The target is a Sel1 repeat family protein from the giant reed, Arundo donax, and the sequence used here may be just one domain of it. The site is a helical surface that mixes hydrophobic and charged side chains.

Target sequence: MYNISLCYNFGEGLAHDPVRAKKWLQLAADCGHKKALYECGIKLCAAGDKVKSLTYLELATRRGETAAAHMRDVIIESLSVANAQRALSDADKWKPRALHPRR

The binder is an antibody Fv with a heavy chain (HC) and a light chain (LC), each numbered sequentially.

Starting design: VH: EVQLLESGGGLVQPGGSLRLSCAASGFDFGSYSINWVRQAPGKGLEWVSSISGRYGTTYYADSLKGRFTISRDNSKNTLYLQMNSLRAEDTAVYYCARLGSTKNAIWGQGTLVTVSS VL: QSVLTQPPSASGTPGQRVTISCTGTSSYIEIILGVSWYQQLPGTAPKLLIYGNDKLASGVPNRFSGSKSGTSASLAISGLRSEDFADYYCGTEWGLRPAYVFGGGTRLEIK

Modelled complex:
């Protein structure tokens, strides 16, 4: 899923398609892929949604994406106590989407 | 009043060690990242190290590799920088700073470290 | 090595407007955090002017302003005064390494 999102975004082995790259990236993040969670968190921060950004960066950090920890620490300090607590509570409640076995 | 005050600078021989302190007041010290930034004579600002508030994560400039250690004591509202194996190029004014993604970024007045034979 | 490039100097005359640029690398991900601007008067510690690209720090007059477009940020100073003679630094959090980065600084001369 994450590798497919890269292929669509950069045109490597598939036609360049940023709309499909975004969809595959989100699906990978929903399944708990640490690099996808990190990249989604970065994109949310760039879009101004720092609360959701913190949730994704915290999830990525918990799953071993150490690059996310610095950005998480920066964003948490820029939020109100209430908004930071909401983002972290959302991370605590978050569950990865289960992939259905098919074959 | 929000303040940061550095101390512990001085003259030291190459290969020596020095510990800088930064006393904080007027804000919730343990909730925020605090940084060391240095400025060699006639040069620009160089970020040295930081320690995050909530998780206490430490970060260092690559050029310092293993020679400096940042720490904080939240019960004393004090930031530290332990500097070992000092070199002439470490000669600088050292600032502690709360750096600025918010309107509340502040700098101390700095403490001079001179590394010379 | 700085990932933020500033011109080493700028100049203006009293009453004029000057802009100081701060240009990041082409790495989109590493520069999406807000840019801050710091003023350092001769012989003093730096102080915050602008945070979050365009927000004034407390007590800073509104003749200072900031903006950002893509990987480039600008500090504008209107109504230049002799007391604006200083070094100006941009800075930002950088998510990889180092954790914070400064531009090389711009010396503003008032002629």
């Amino acid at each position: 899923m994450y590798n497919i999102s890269l292929c669509y975004n950069f045109g490597e082995g598939l036609a360049h398609d940023p709309v499909r790259a975004k969809k595959w990236l989100q699906l990978a993040a929903d399944c708990g892929h640490k690099k996808a969670l990190y990249e989604c968190g970065i994109k949310l921060c760039a879009a101004g949604d720092k609360v959701k950004s913190l949730t994704y960066l915290e999830l990525a950090t918990r799953r071993g994406e150490t690059a996310a920890a610095h950005m998480r620490d920066v964003i948490i300090e820029s939020l109100s106590v209430a908004n930071a607590q909401r983002a972290l509570s959302d991370a605590d409640k978050w569950k990865p989407r289960a992939l259905h076995p098919r074959r | 009043e929000v303040q940061l005050l550095e101390s512990g600078g001085g003259l030291v021989q190459p290969g020596g060690s020095l510990r800088l302190s930064c006393a904080a007041s007027g804000f919730d010290f343990g909730s925020y990242s605090i940084n060391w930034v240095r400025q060699a004579p006639g040069k620009g600002l160089e970020w040295v190290s930081s320690i995050s508030g909530r998780y206490g994560t430490t970060y260092y400039a690559d050029s310092l590799k293993g020679r400096f250690t940042i720490s904080r004591d939240n019960s004393k509202n004090t930031l530290y920088l332990q500097m070992n194996s000092l070199r002439a190029e470490d000669t600088a004014v050292y600032y502690c700073a709360r750096l600025g993604s918010t309107k509340n970024a502040i700098w101390g007045q700095g403490t001079l470290v001179t590394v010379s034979s | 090595q700085s990932v933020l490039t500033q011109p080493p100097s700028a100049s203006g005359t009293p009453g004029q407007r000057v802009t100081i640029s701060c240009t990041g690398t082409s790495s989109y991900i590493e520069i999406i955090l807000g840019v801050s601007w710091y003023q350092q008067l001769p012989g003093t510690a730096p102080k915050l002017l602008i945070y979050g690209n365009d927000k004034l720090a407390s007590g800073v007059p509104n003749r200072f302003s900031g903006s950002k477009s893509g990987t480039s940020a600008s500090l504008a100073i209107s109504g230049l005064r002799s007391e604006d003679f200083a070094d100006y630094y941009c800075g930002t959090e950088w998510g990889l390494r180092p954790a914070y980065v400064f531009g090389g600084g711009t010396r503003l001369e008032i002629k």

All structures and outcomes here are computed, and none has been checked by experiment.

At the start, HC S52, T57 and Y59 hydrogen bond to target D73, while HC S33 and G53 do the same with E77. The light chain lies against target H70, M71 and V74. Each trial is compared with the parent sequence, the best design so far, which changes only when a trial improves on it.

Trial 1, HC Y55D + LC I29Q, is expected to be a much weaker binder. HC Y55 rests against target R72 in the parent, while LC I29 has no steady contact. The variant cannot be placed reliably, but an aspartate so near target D73 might be repelled.

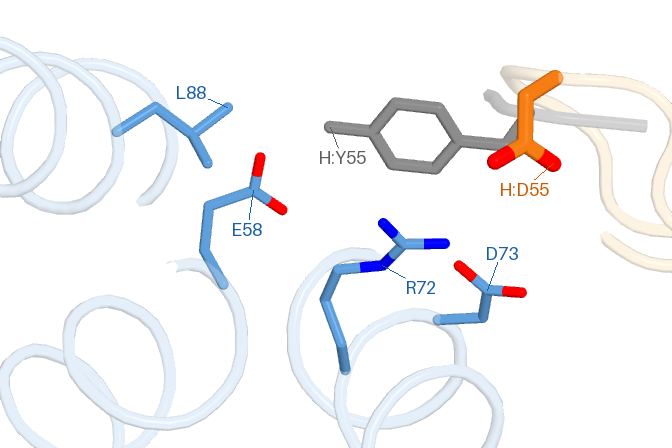
HC Y55D laid onto the parent's pose near target R72 and D73, with the old side chain gray, the new one orange and target residues blue. Dashes in these pictures mark polar contacts in a single prediction; the text counts only contacts that most of the models share.

Trial 2, HC G53A + LC A99V, is predicted to be neutral. HC A53 loses the glycine's backbone hydrogen bond to target E77, while LC V99 keeps the alanine's packing and backbone bond with H70. These small additions seem tolerable together.

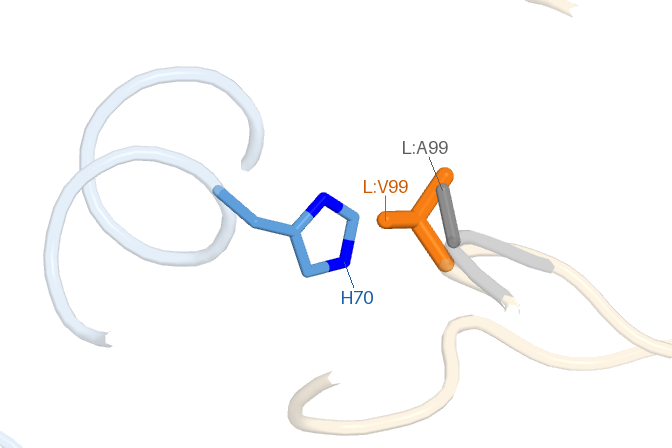
LC A99V beside target H70.

In trial 3, HC G53V + LC L33D, the modelled interaction gets far weaker. No dependable pose emerges. LC L33 normally covers target M71 and V74, where burying a charge would probably be costly, and a branched valine at HC 53 may crowd the loop beside E77.

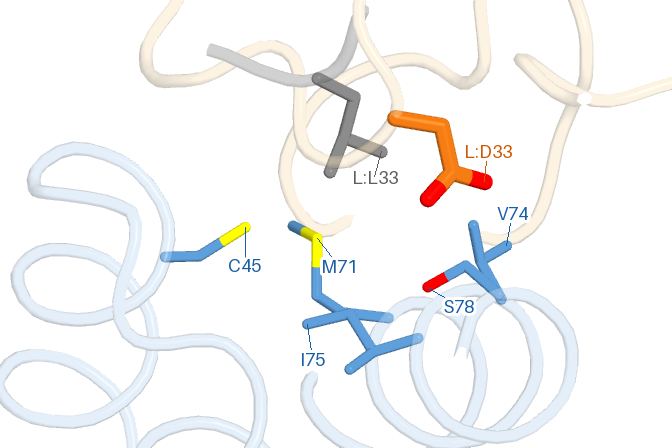
LC L33D laid onto the parent's pose near target M71, V74 and I75.

For trial 4, HC G53Y + LC E93I, the predicted effect is negative. The variant's position is uncertain, so the contacts offer no explanation. The ring may be too bulky for the glycine's place by target E77, or isoleucine may poorly replace LC E93 against V74.

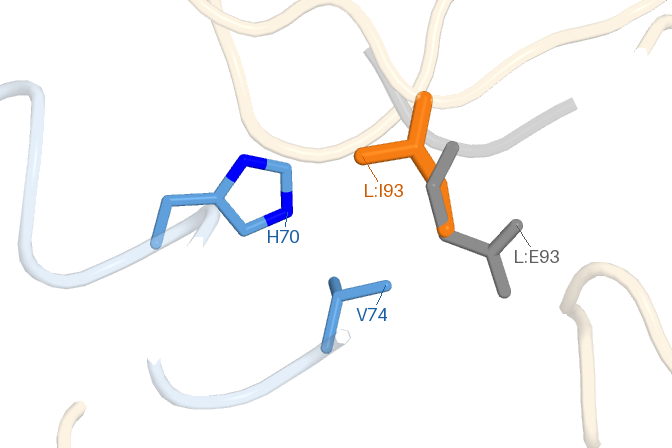
LC E93I near target H70 and V74.

Trial 5, HC S33K + HC T57V, is predicted to be deleterious. Both original hydroxyls make hydrogen bonds, S33 to target E77 and T57 to D73. Losing them is a plausible cause, though the model settles on no clear pose.

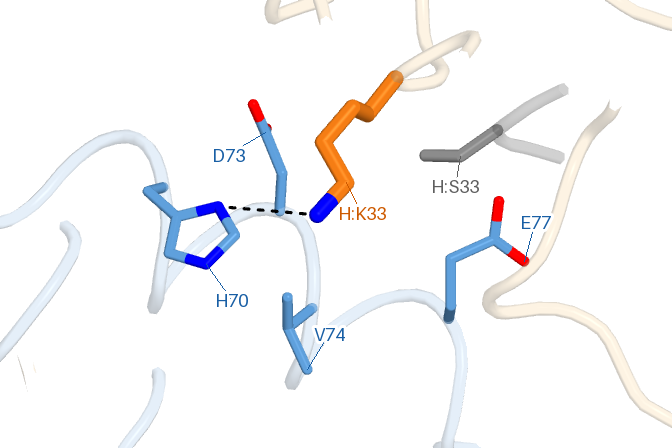
HC S33K near target D73 and E77.

Trial 6, LC L96R + LC A99E, is expected to be a stronger binder. The leucine only grazes target Y38 and A67, whereas the arginine forms a salt bridge with E39. LC E99 gives up the alanine's hold on H70, as HC Y59 does its bond to that residue's backbone, but LC I32 gains packing on C45 and M71. The new charge pair likely helps, and both mutations enter the parent sequence.

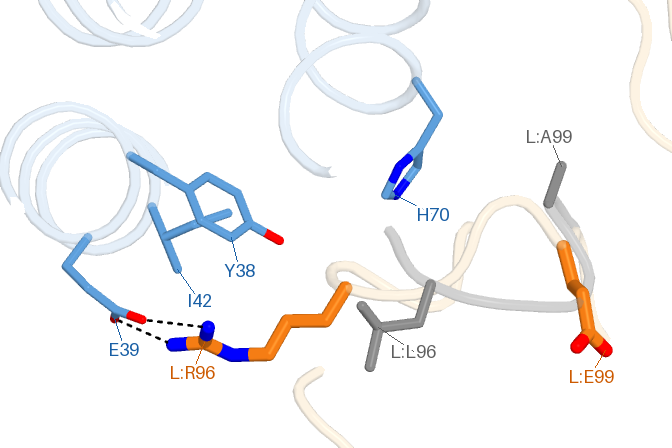
LC L96R + LC A99E near target E39 and H70, with the old binder laid onto the new pose.

With trial 7, HC G30S + LC R96L, the modelled interaction gets weaker. The restored leucine touches target I42 but cannot pair with E39, and LC I32 leaves C45. Neither residue at HC 30 makes steady contact, which points to the arginine's value without isolating it.

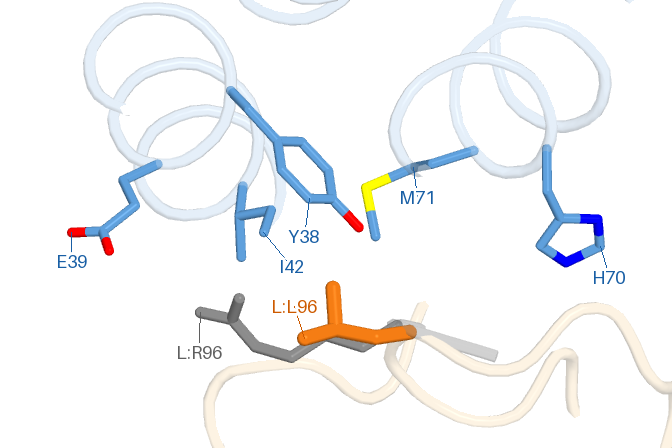
LC R96L near target E39 and I42.

Trial 8, HC S52N + LC P98G, has a strongly negative predicted effect. The asparagine trades the serine's bond with target D73 for bonds to its backbone and to E77. The glycine loses most of the proline's contact with H70, and the salt bridge from LC R96 to E39 disappears. Perhaps the proline's rigidity holds that loop in place.

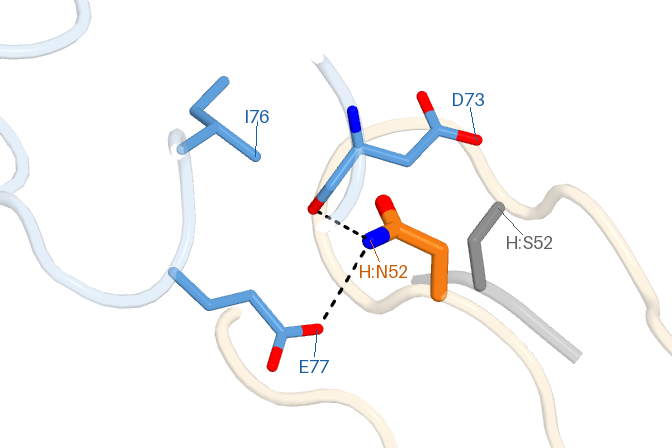
HC S52N beside target D73 and E77.

Trial 9, HC S33R + LC R97G, is expected to be a weaker binder. HC R33 keeps the backbone bond to target E77, but its side chain bonds to H70 instead. LC G97 loses the old backbone bond to H70. A short serine may simply meet E77 better than a long arginine can.

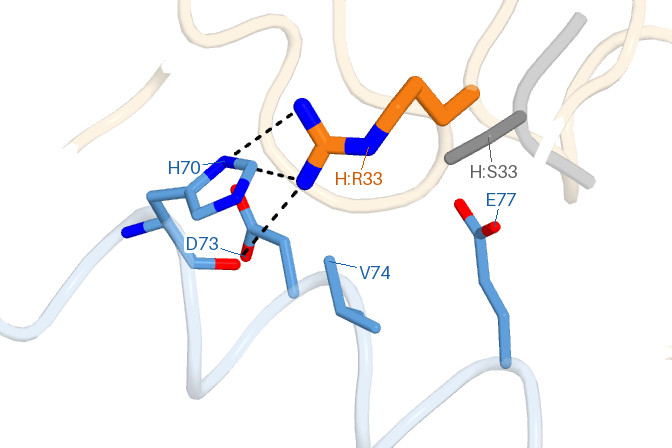
HC S33R near target H70 and E77.

In trial 10, HC S33N + LC L33K, the predicted effect is negative. The pose shifts, with HC N33 keeping the bonds to target E77 and adding one to the D73 backbone. LC K33 forms a salt bridge with E77 but abandons the leucine's packing on C45, M71 and I75. The polar gains apparently fail to repay that lost hydrophobic cover.

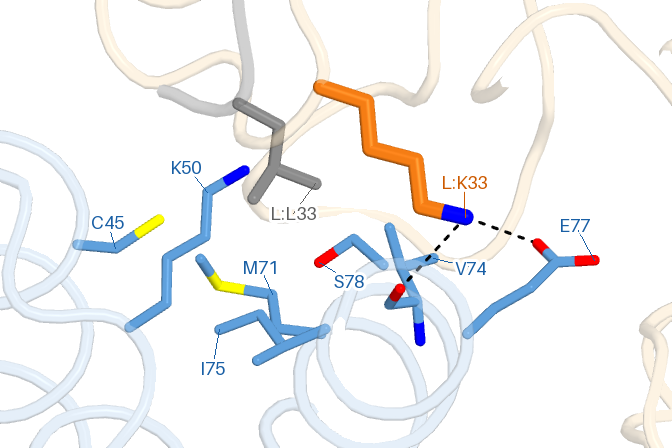
LC L33K among target M71, V74, I75 and E77.

Trial 11, HC Y55S + LC E93D, is predicted to be beneficial. HC S55 exchanges the tyrosine's packing on target R72 for a hydrogen bond to D73, a natural partner for a hydroxyl. LC D93 still touches V74. HC R54 now pairs with target E58, though it also sits near the like-charged R72, and HC G53 loses its bond to E77. Both mutations are carried forward.

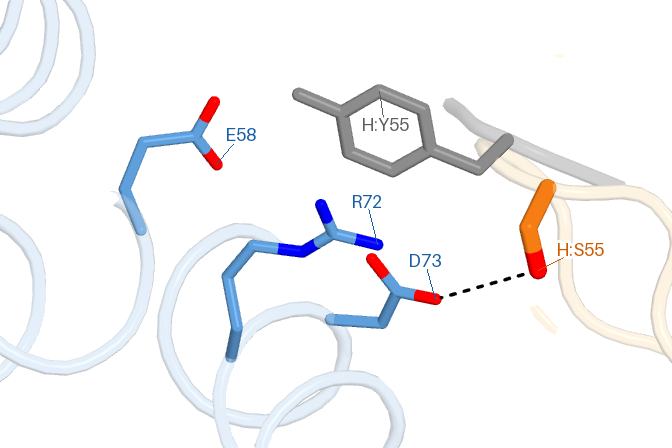
HC Y55S near target R72 and D73.

With trial 12, HC R54Y + HC T57N, the modelled interaction gets stronger. The tyrosine forfeits the salt bridge to target E58 but lies across R72, D73 and I76, probably also relieving repulsion from R72. HC N57 only brushes D73, where the threonine no longer has steady contact. HC G53 regains its bond to E77, and LC D93 moves from V74 to H70. This becomes the parent sequence.

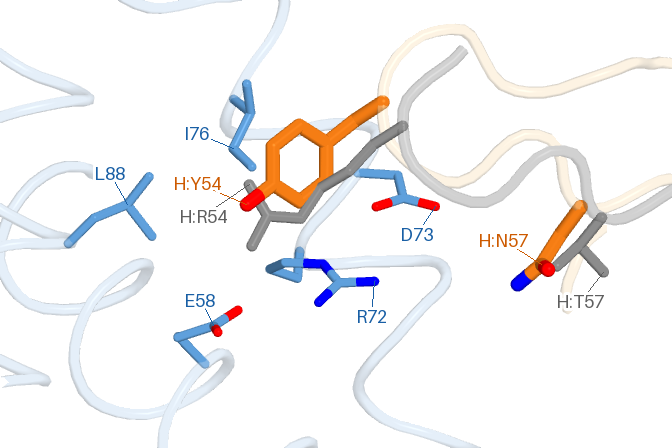
HC R54Y + HC T57N near target R72, D73 and I76.

Trial 13, HC Y54L + HC N57Y, is predicted to be deleterious. The leucine keeps target I76 but loses R72 and D73, and HC G53 lets go of E77. HC Y57 finds new packing on T66 and A69, which seems not to make up for the broad ring at HC 54.

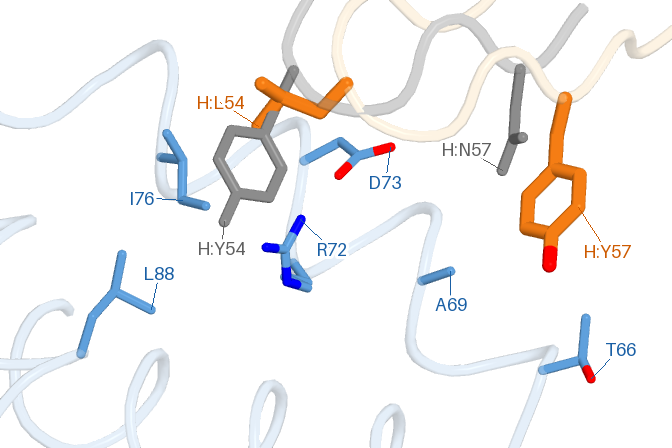
HC Y54L + HC N57Y near target T66, A69, R72 and I76.

Trial 14, LC I31E + LC G95L, is expected to be a weaker binder. LC 31 has no steady contact either way. LC L95 settles on target I42 and M71, more contact than the glycine makes, but LC I32 loses I42 and LC L33 loses M71 and I75. The leucine may be displacing its neighbors.

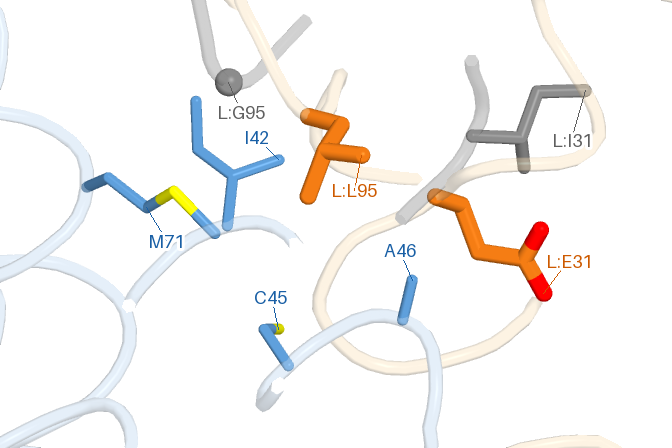
LC G95L + LC I31E near target I42 and M71.

Trial 15, HC T102R + LC G34D, leaves the modelled interaction about the same. HC 102 moves its packing from target S78 to E77, and LC D34 makes a new salt bridge with target K50. HC Y32 and G53 both lose E77, so gains and losses may cancel.

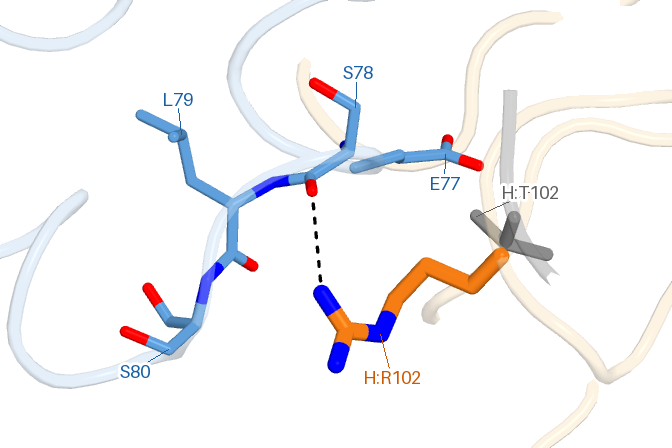
HC T102R near target E77 and S78.

For trial 16, HC T102R + LC I31E, the predicted effect is negative. Here the arginine leaves target S78 to bond with the backbone of E77 and L79. HC Y32 again loses E77, and LC I32 and L33 lose I42 and M71. Both trials with LC I31E shed that packing, so it may disturb its loop without touching the target.

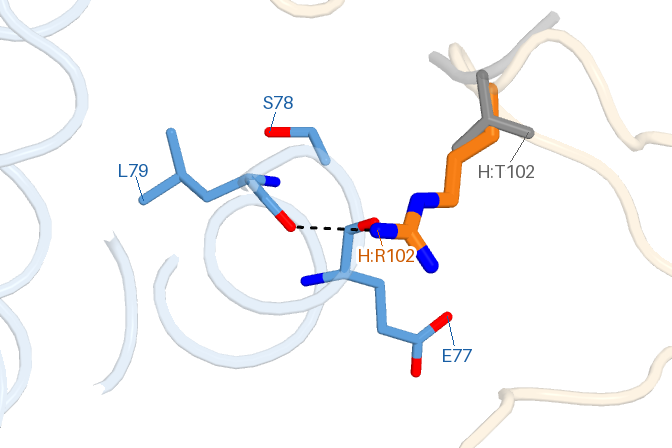
HC T102R near target E77, S78 and L79.

The best design comes from trial 12 and carries HC R54Y + Y55S + T57N and LC E93D + L96R + A99E. It is expected to be a much stronger binder than the start, although confidence in its modelled interface is only moderate.

Final design: VH: EVQLLESGGGLVQPGGSLRLSCAASGFDFGSYSINWVRQAPGKGLEWVSSISGYSGNTYYADSLKGRFTISRDNSKNTLYLQMNSLRAEDTAVYYCARLGSTKNAIWGQGTLVTVSS VL: QSVLTQPPSASGTPGQRVTISCTGTSSYIEIILGVSWYQQLPGTAPKLLIYGNDKLASGVPNRFSGSKSGTSASLAISGLRSEDFADYYCGTDWGRRPEYVFGGGTRLEIK

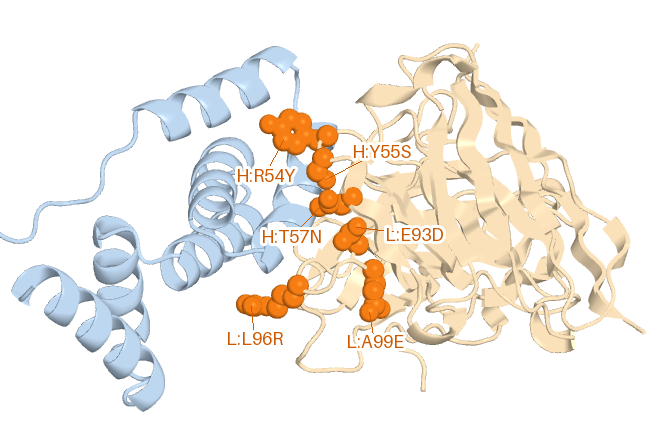
The final complex, with the target pale blue, the binder pale orange and side chains that differ from the start as orange spheres.

The predictions favor small hydroxyl side chains facing the target's acids, with serines at HC 52 and 55 for D73 and at HC 33 for E77. Beside them, they favor a glycine at HC 53 and an aromatic ring at HC 54 spanning target R72, D73 and I76. On the light chain, hydrophobic I32 and L33 cover the patch around target I42, M71, V74 and I75, while R96 supplies a positive charge for E39, and D93 and P98 flank H70.

Since mutations came in pairs, the cautions are inferences. The models argue against charge at LC 33, acids at HC 55 or LC 31, larger residues at HC 33, anything beyond alanine at HC 53, and glycines at LC 97 or 98. Above all, they discourage adding a contact at the expense of the light chain's hydrophobic packing.